# A nanobody against a polyhydroxyalkanoic acid system protein

The surface covered by this nanobody was a patch of greasy helical side chains, bordered by charged residues and a short loop. It belonged to a polyhydroxyalkanoic acid system protein from Candidatus Accumulibacter, possibly a single domain of it.

Target sequence: MSDINIRRQHGKTRADARSSAEHMASELKEEFDLDYAWNGDVMRFKRPGLTGELSLDDSEVTLHIHLGFLLFALKPTIEREVHRFFDENFPT

Starting nanobody: EVQLVESGGGLVQAGGSLRLSCVASGIISSIDVLAWYRQPPGNERDWVATILLGYTAYADSVKGRFTVSRDNAKNTLYLQMNSLEPEDTATYYCWDEDAKIWGQGTLVTVSS

Folding the sequences together gives this model.
Amino acid sequence: MSDINIRRQHGKTRADARSSAEHMASELKEEFDLDYAWNGDVMRFKRPGLTGELSLDDSEVTLHIHLGFLLFALKPTIEREVHRFFDENFPT
Amino acid sequence: EVQLVESGGGLVQAGGSLRLSCVASGIISSIDVLAWYRQPPGNERDWVATILLGYTAYADSVKGRFTVSRDNAKNTLYLQMNSLEPEDTATYYCWDEDAKIWGQGTLVTVSS
């Protein structure tokens, strides 16, 4: 079970959804040094204490994040920031 | 390549205060997850506090009494310890989660 889970209808073409995901990932890499890589329609990302995956299909984007012990202690803050980045790139 | 060195420990009476420092010998990123742990005599190392950027979390036993902070310009992590009690007696260690390194520890002894 992941610690942070977001599921959303993206309302985009698949190509636009992929561009939005790539933009979010590049910002997270720049700001937090998260590494990421695509395998098909799944992007896996990580940094020390955090791993996650973002999945795309024609209609939905899904995000799952697992937190190690130290970052779990900060979960409310991390979840709030994750929602901010997600909302900026996949607005409701 | 980064080494962490704690200092500021010592003997203090109950109710007193100490400020611990943890100085990095190399560059630590402003986004590293940093923490304080403590090891009471004869016991395991226990988590005390975590800091990421400006966000902090504390073990219930120290909440309200201890404050973790960092000064990125000095590559230094601090732990301000107020209202110390004998149960706070331990060797205090800093930890960099990103680099996976411990400091060597600084001893705090709180006398009643």

Positions were numbered sequentially along each chain, without an antibody scheme. The target offered F32, F69, L70, L71, A73, L74 and T77 on helices, R47 on a strand, and D33 and P48 in loops. The nanobody met them with all three CDRs and with its framework residues Y37 and W47.

Every structure and binding effect here was computed, and however plausible, none was measured. Each candidate was built on, and compared with, the best design so far, called the template.

## 1. I31T

I31T, in CDR1, was predicted to strengthen binding. Isoleucine had touched the target's F32 and D33 while its backbone hydrogen-bonded to R47. Threonine kept that bond and the F32 contact but let go of D33, and the nanobody's W47 gained contact with target L70. A smaller, more polar side chain probably suited this charged rim. The candidate became the template.

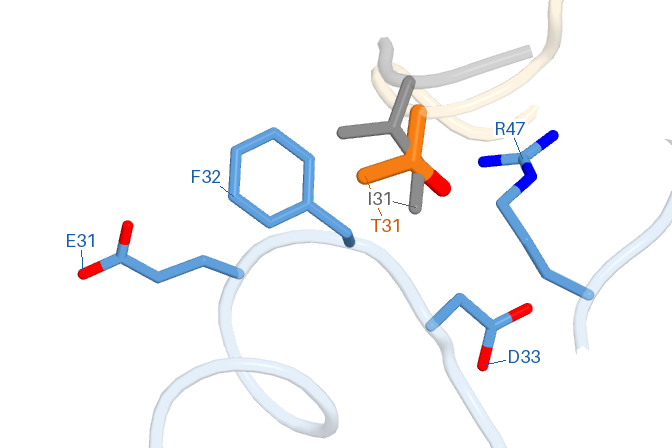
I31T beside target E31, F32, D33 and R47, with the old side chain gray, the new one orange and the target's residues blue. Only one of the repeated predictions is pictured each time, with dashes for its possible hydrogen bonds; the discussion ignores those that don't recur across predictions.

## 2. Y55R/D98N

With Y55R/D98N, predicted binding stayed about the same. In CDR2, tyrosine had rested against the target's T77 and E81; arginine formed salt bridges with E31 and E81 and also reached F32 and L74. In CDR3, asparagine kept target P48 but lost aspartate's salt bridge to R47. The nanobody's T31 traded its F32 contact for a hydrogen bond to D33, and its W47 and L52 lost some hydrophobic contact. Gains and losses may have cancelled, and the template stayed.

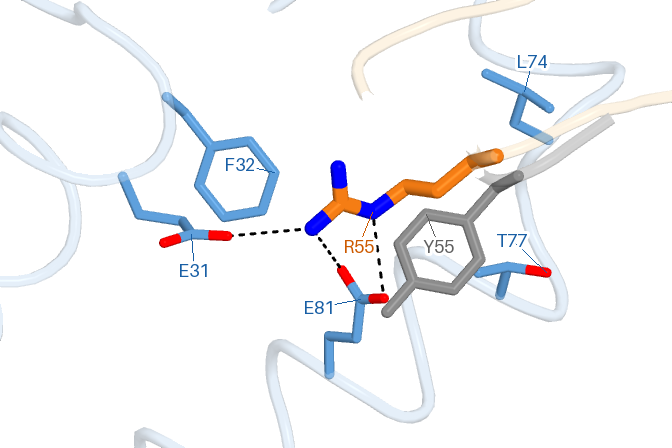
Y55R with target E31, F32, L74, T77 and E81.

## 3. D98N

D98N alone left predicted binding essentially unchanged. The salt bridge to target R47 became a hydrogen bond and the P48 contact remained, while the nanobody's L52 slipped off target L74. The negative charge thus seemed dispensable, but the replacement was not kept at this point.

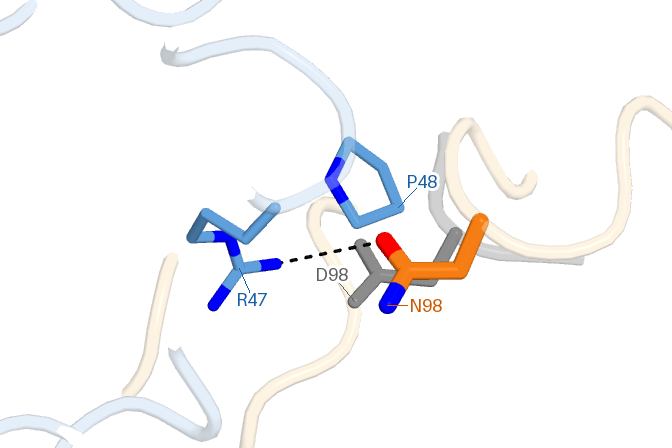
D98N with target R47 and P48.

## 4. T31V/A35W

T31V/A35W was predicted to weaken binding greatly. No reliable bound arrangement emerged, so the new contacts were unknown. Valine removed the hydroxyl at position 31, and tryptophan put a large ring where a methyl group had met target L70. Crowding there was a likely cause, though neither replacement was tested alone.

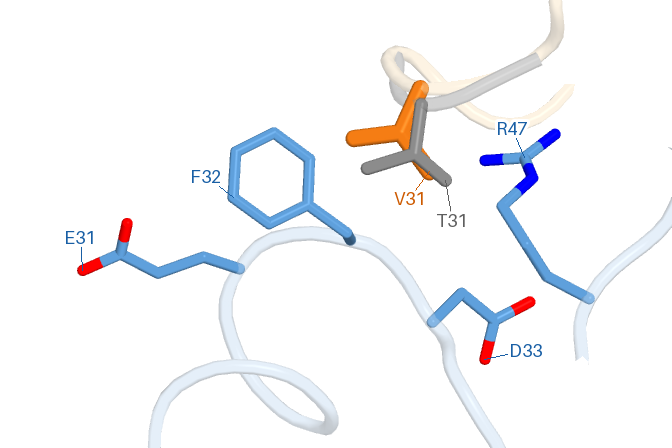
T31V laid onto the template's pose, near target E31, F32, D33 and R47.

## 5. V33T/D98N

For V33T/D98N, the prediction was stronger binding. Valine in CDR1 had nestled against the target's L70 and L71. Threonine, of nearly the same shape, kept both and added a hydrogen bond to R47, while N98 touched only P48. Since D98N alone had been neutral, the new hydroxyl was the likelier source of the gain. Both replacements entered the template.

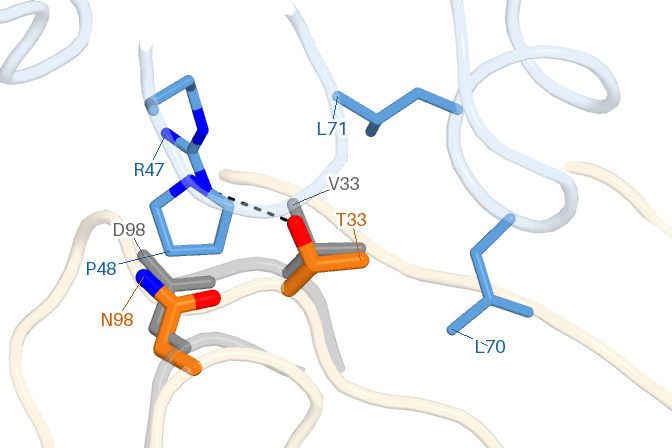
V33T/D98N with target R47, P48, L70 and L71.

## 6. L52H/L53N

L52H/L53N was predicted to weaken binding. These CDR2 leucines had covered the target's L74 and F32, respectively. Histidine reached F32, L71 and L74, whereas asparagine left F32 and only grazed E31. Putting polar groups in place of both leucines on a greasy surface may have cost more than the wider reach returned.

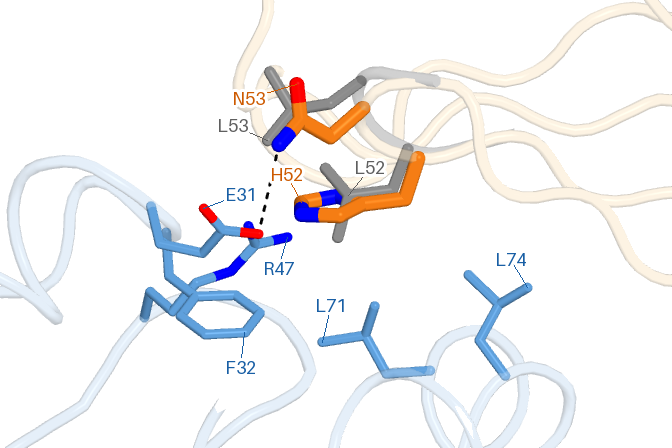
L52H/L53N with target E31, F32, R47, L71 and L74.

## 7. Y55R

Y55R by itself made no appreciable difference to predicted binding. Where tyrosine had touched target T77, arginine again bridged to E31 and E81 and lay along F32, L74 and T77. Neighbouring contacts shifted, with the nanobody's L53 losing F32. Exposed salt bridges often return little because water already satisfies the charges, which may have applied here. The template kept its tyrosine.

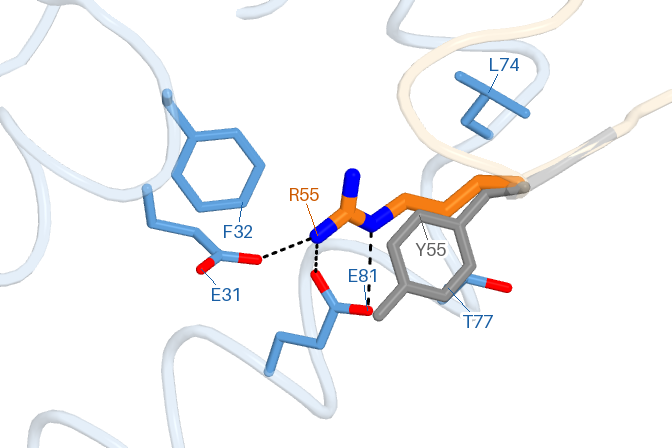
Y55R among target E31, F32, L74, T77 and E81.

## 8. Y55T/K100E

The pair Y55T/K100E was predicted to strengthen binding. Threonine retained tyrosine's contact with target T77 and added L74, which the nanobody's A57 gave up. Position 100, in CDR3, had no lasting target contact as either lysine or glutamate, though nearby E97 now touched target P48. A compact residue may have fitted the helix better, or the charge reversal may have acted indirectly; the two were not separated. Both were carried forward.

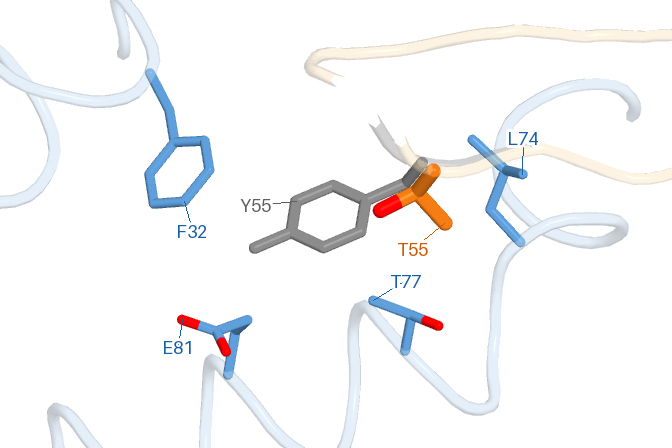
Y55T with target F32, L74, T77 and E81.

## 9. T31N/N98D

Weaker binding was predicted for T31N/N98D. Asparagine kept the backbone bond to target R47 and added a hydrogen bond to the backbone of E31, but lost threonine's contact with F32. Aspartate restored the salt bridge to R47, while the nanobody's E97 left P48. As the reverse exchange at 98 had been neutral, suspicion fell mainly on position 31, without proof.

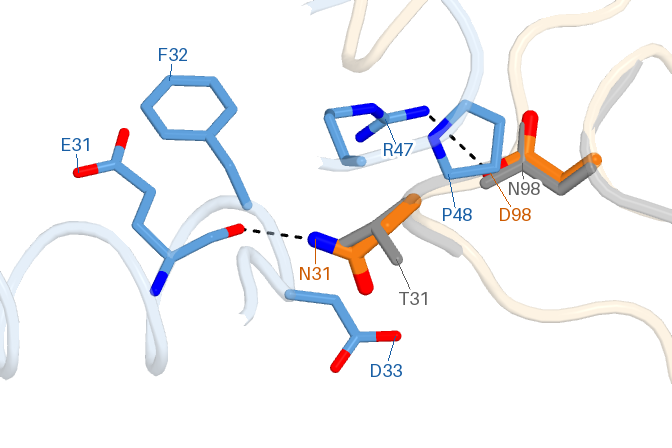
T31N/N98D with target E31, F32, D33, R47 and P48.

## 10. T33G/L53R

T33G/L53R was predicted to weaken binding sharply, and the complex could not be modelled with confidence. Glycine removed the side chain that had joined the target's R47, L70 and L71, and arginine put a charge where leucine had met F32. Either could have been damaging.

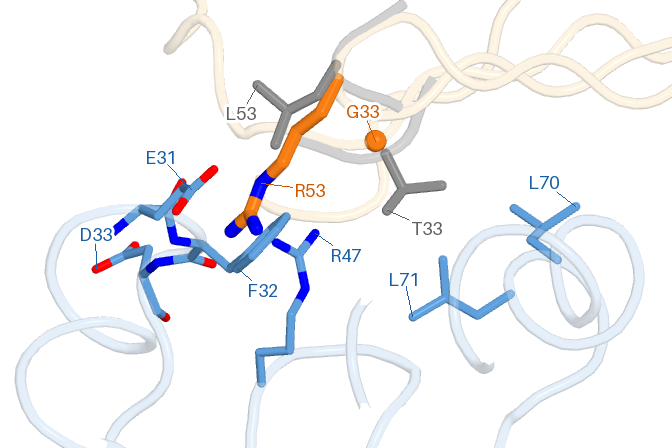
T33G/L53R laid onto the template's pose, near target E31, F32, D33, R47, L70 and L71.

## 11. L53M/T56D

Predicted binding held roughly level with L53M/T56D. Methionine lay against target F32 as leucine had, and position 56 only brushed L74 before and after. The nanobody's T50 picked up L70. Another flexible hydrophobic residue seemed acceptable at 53, as did a charge at peripheral 56, but neither was adopted.

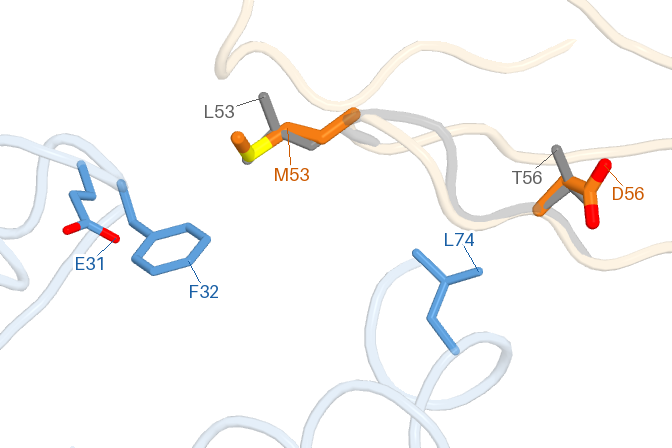
L53M/T56D with target E31, F32 and L74.

## 12. T33V

The reversion T33V was predicted to weaken binding. Valine still touched the target's L70 and L71, but the hydrogen bond to R47 disappeared. Exchanging just a hydroxyl for a methyl gave good evidence that this bond mattered and lay behind the gain of candidate 5.

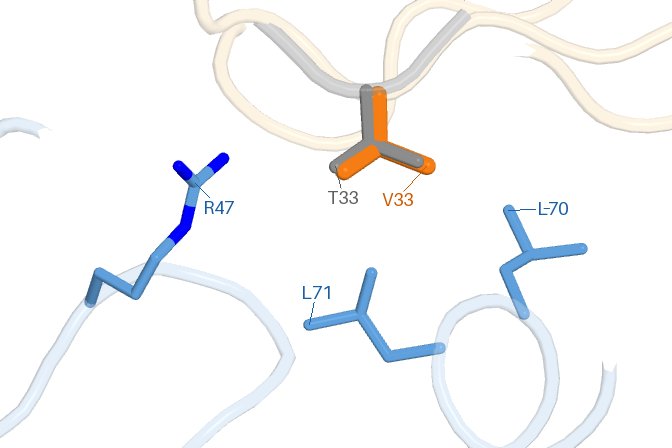
T33V with target R47, L70 and L71.

## 13. T31R/W95I

For T31R/W95I, binding was predicted to weaken greatly. Arginine formed a salt bridge with target D33 and a hydrogen bond to the backbone of K29, but threonine's links to F32 and R47 were gone. Isoleucine in CDR3 lost tryptophan's faint contact with L70. The nanobody's A35 also lost L70, and its W47 lost both F69 and L70. New contacts from its L52 and E97 to target R47 apparently could not offset this loosened hydrophobic centre, for which either replacement might have been responsible.

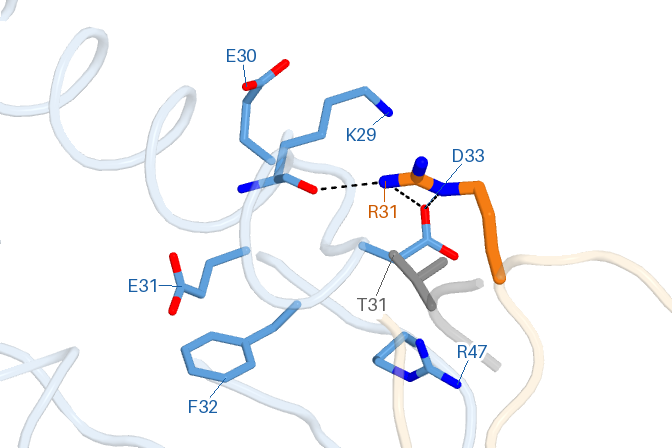
T31R with target K29, E30, E31, F32, D33 and R47.

## 14. D32L/A57M

D32L/A57M was predicted to weaken binding severely and yielded no trustworthy model of the complex. The nanobody's D32 had only skimmed target R47, while A57 had sat against A73. Methionine may have been too long for that space, or leucine may have disturbed CDR1.

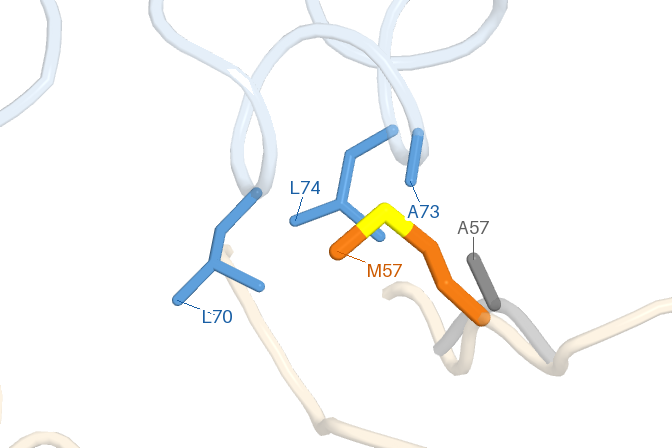
A57M laid onto the template's pose, near target L70, A73 and L74.

## 15. N98Y

N98Y was predicted to weaken binding. Tyrosine touched target P48 just as asparagine had, so the contacts did not explain the loss. The position may simply have preferred a small polar residue to a bulky ring.

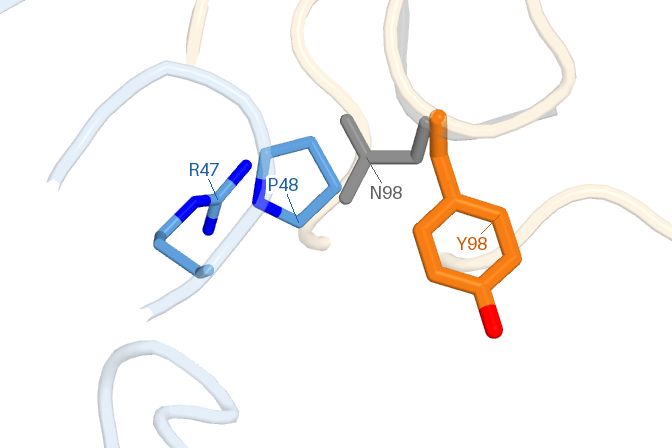
N98Y with target R47 and P48.

## 16. L52S/L53I

Much weaker binding was predicted for L52S/L53I, whose placement on the target was too uncertain to read. Serine removed most of the side chain that had covered target L74, and isoleucine moved the branch point of the residue facing F32. Lost hydrophobic bulk was a plausible cause, though the altered shape could also have contributed.

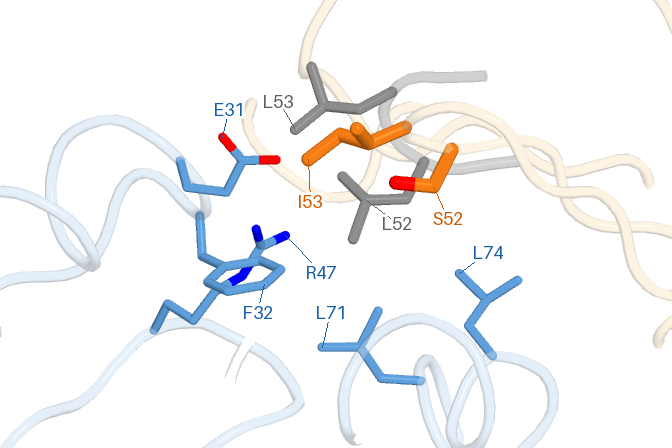
L52S/L53I laid onto the template's pose, near target E31, F32, R47, L71 and L74.

## 17. L52W/L53H

L52W/L53H left predicted binding about where it was. Tryptophan extended leucine's L74 contact to the target's E31, F32 and I78, while histidine left F32 and hydrogen-bonded to the backbone of E31. However, the nanobody's T31 lost F32 and R47, its N98 lost P48, and its D32 came near the like-charged target D33. The large ring perhaps made up for these losses, and the template stood.

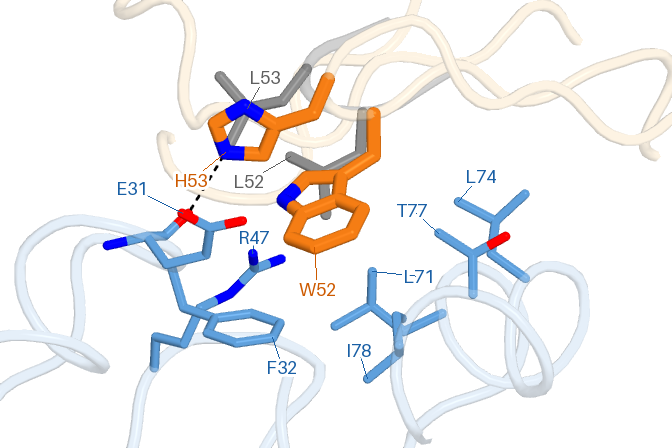
L52W/L53H with target E31, F32, R47, L71, L74, T77 and I78.

## What the target wanted

The best design was candidate 8, carrying I31T/V33T/Y55T/D98N/K100E. It was predicted to bind far more strongly than the start, with a confidently modelled interface.

Final nanobody: EVQLVESGGGLVQAGGSLRLSCVASGIISSTDTLAWYRQPPGNERDWVATILLGTTAYADSVKGRFTVSRDNAKNTLYLQMNSLEPEDTATYYCWDENAEIWGQGTLVTVSS

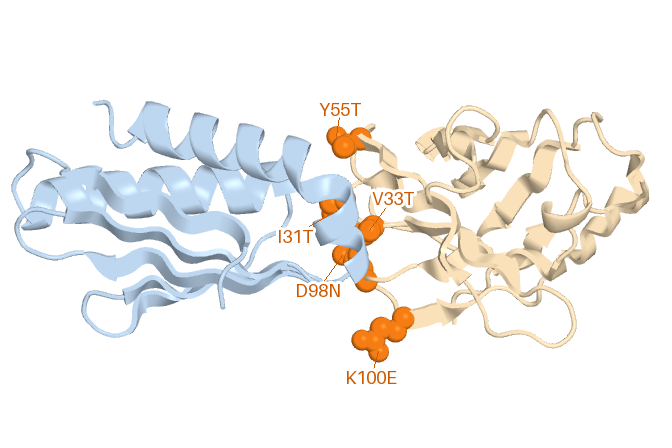
The whole final complex, with the target pale blue, the nanobody pale orange and the side chains that differ from the start as orange spheres.

The predictions favored a close hydrophobic fit around target L70, supplied by the nanobody's T33, A35, Y37, W47 and E97, with W47 also covering F69 and A73. They favored sizeable hydrophobic residues in CDR2: leucine at 52 against target L74, and leucine or methionine at 53 against F32. Tryptophan at 52 was tolerated alongside histidine at 53.

Where greasy surface met polar rim, threonine did best. The clearest case was position 33, which touched the target's leucines while hydrogen-bonding to R47, followed by position 31, between F32 and R47. Threonine at 55, against L74 and T77, shared its credit with K100E. Beside target P48, either asparagine or aspartate served at 98.

The things to avoid were valine at 33, tyrosine at 98 and, on the evidence of paired replacements only, bulk at 35 or 57, asparagine or arginine at 31, and stripping away the side chains at 33 or 52. Added salt bridges never came with a predicted gain; the models favored compact side chains that supplied a hydrogen bond while preserving the hydrophobic fit.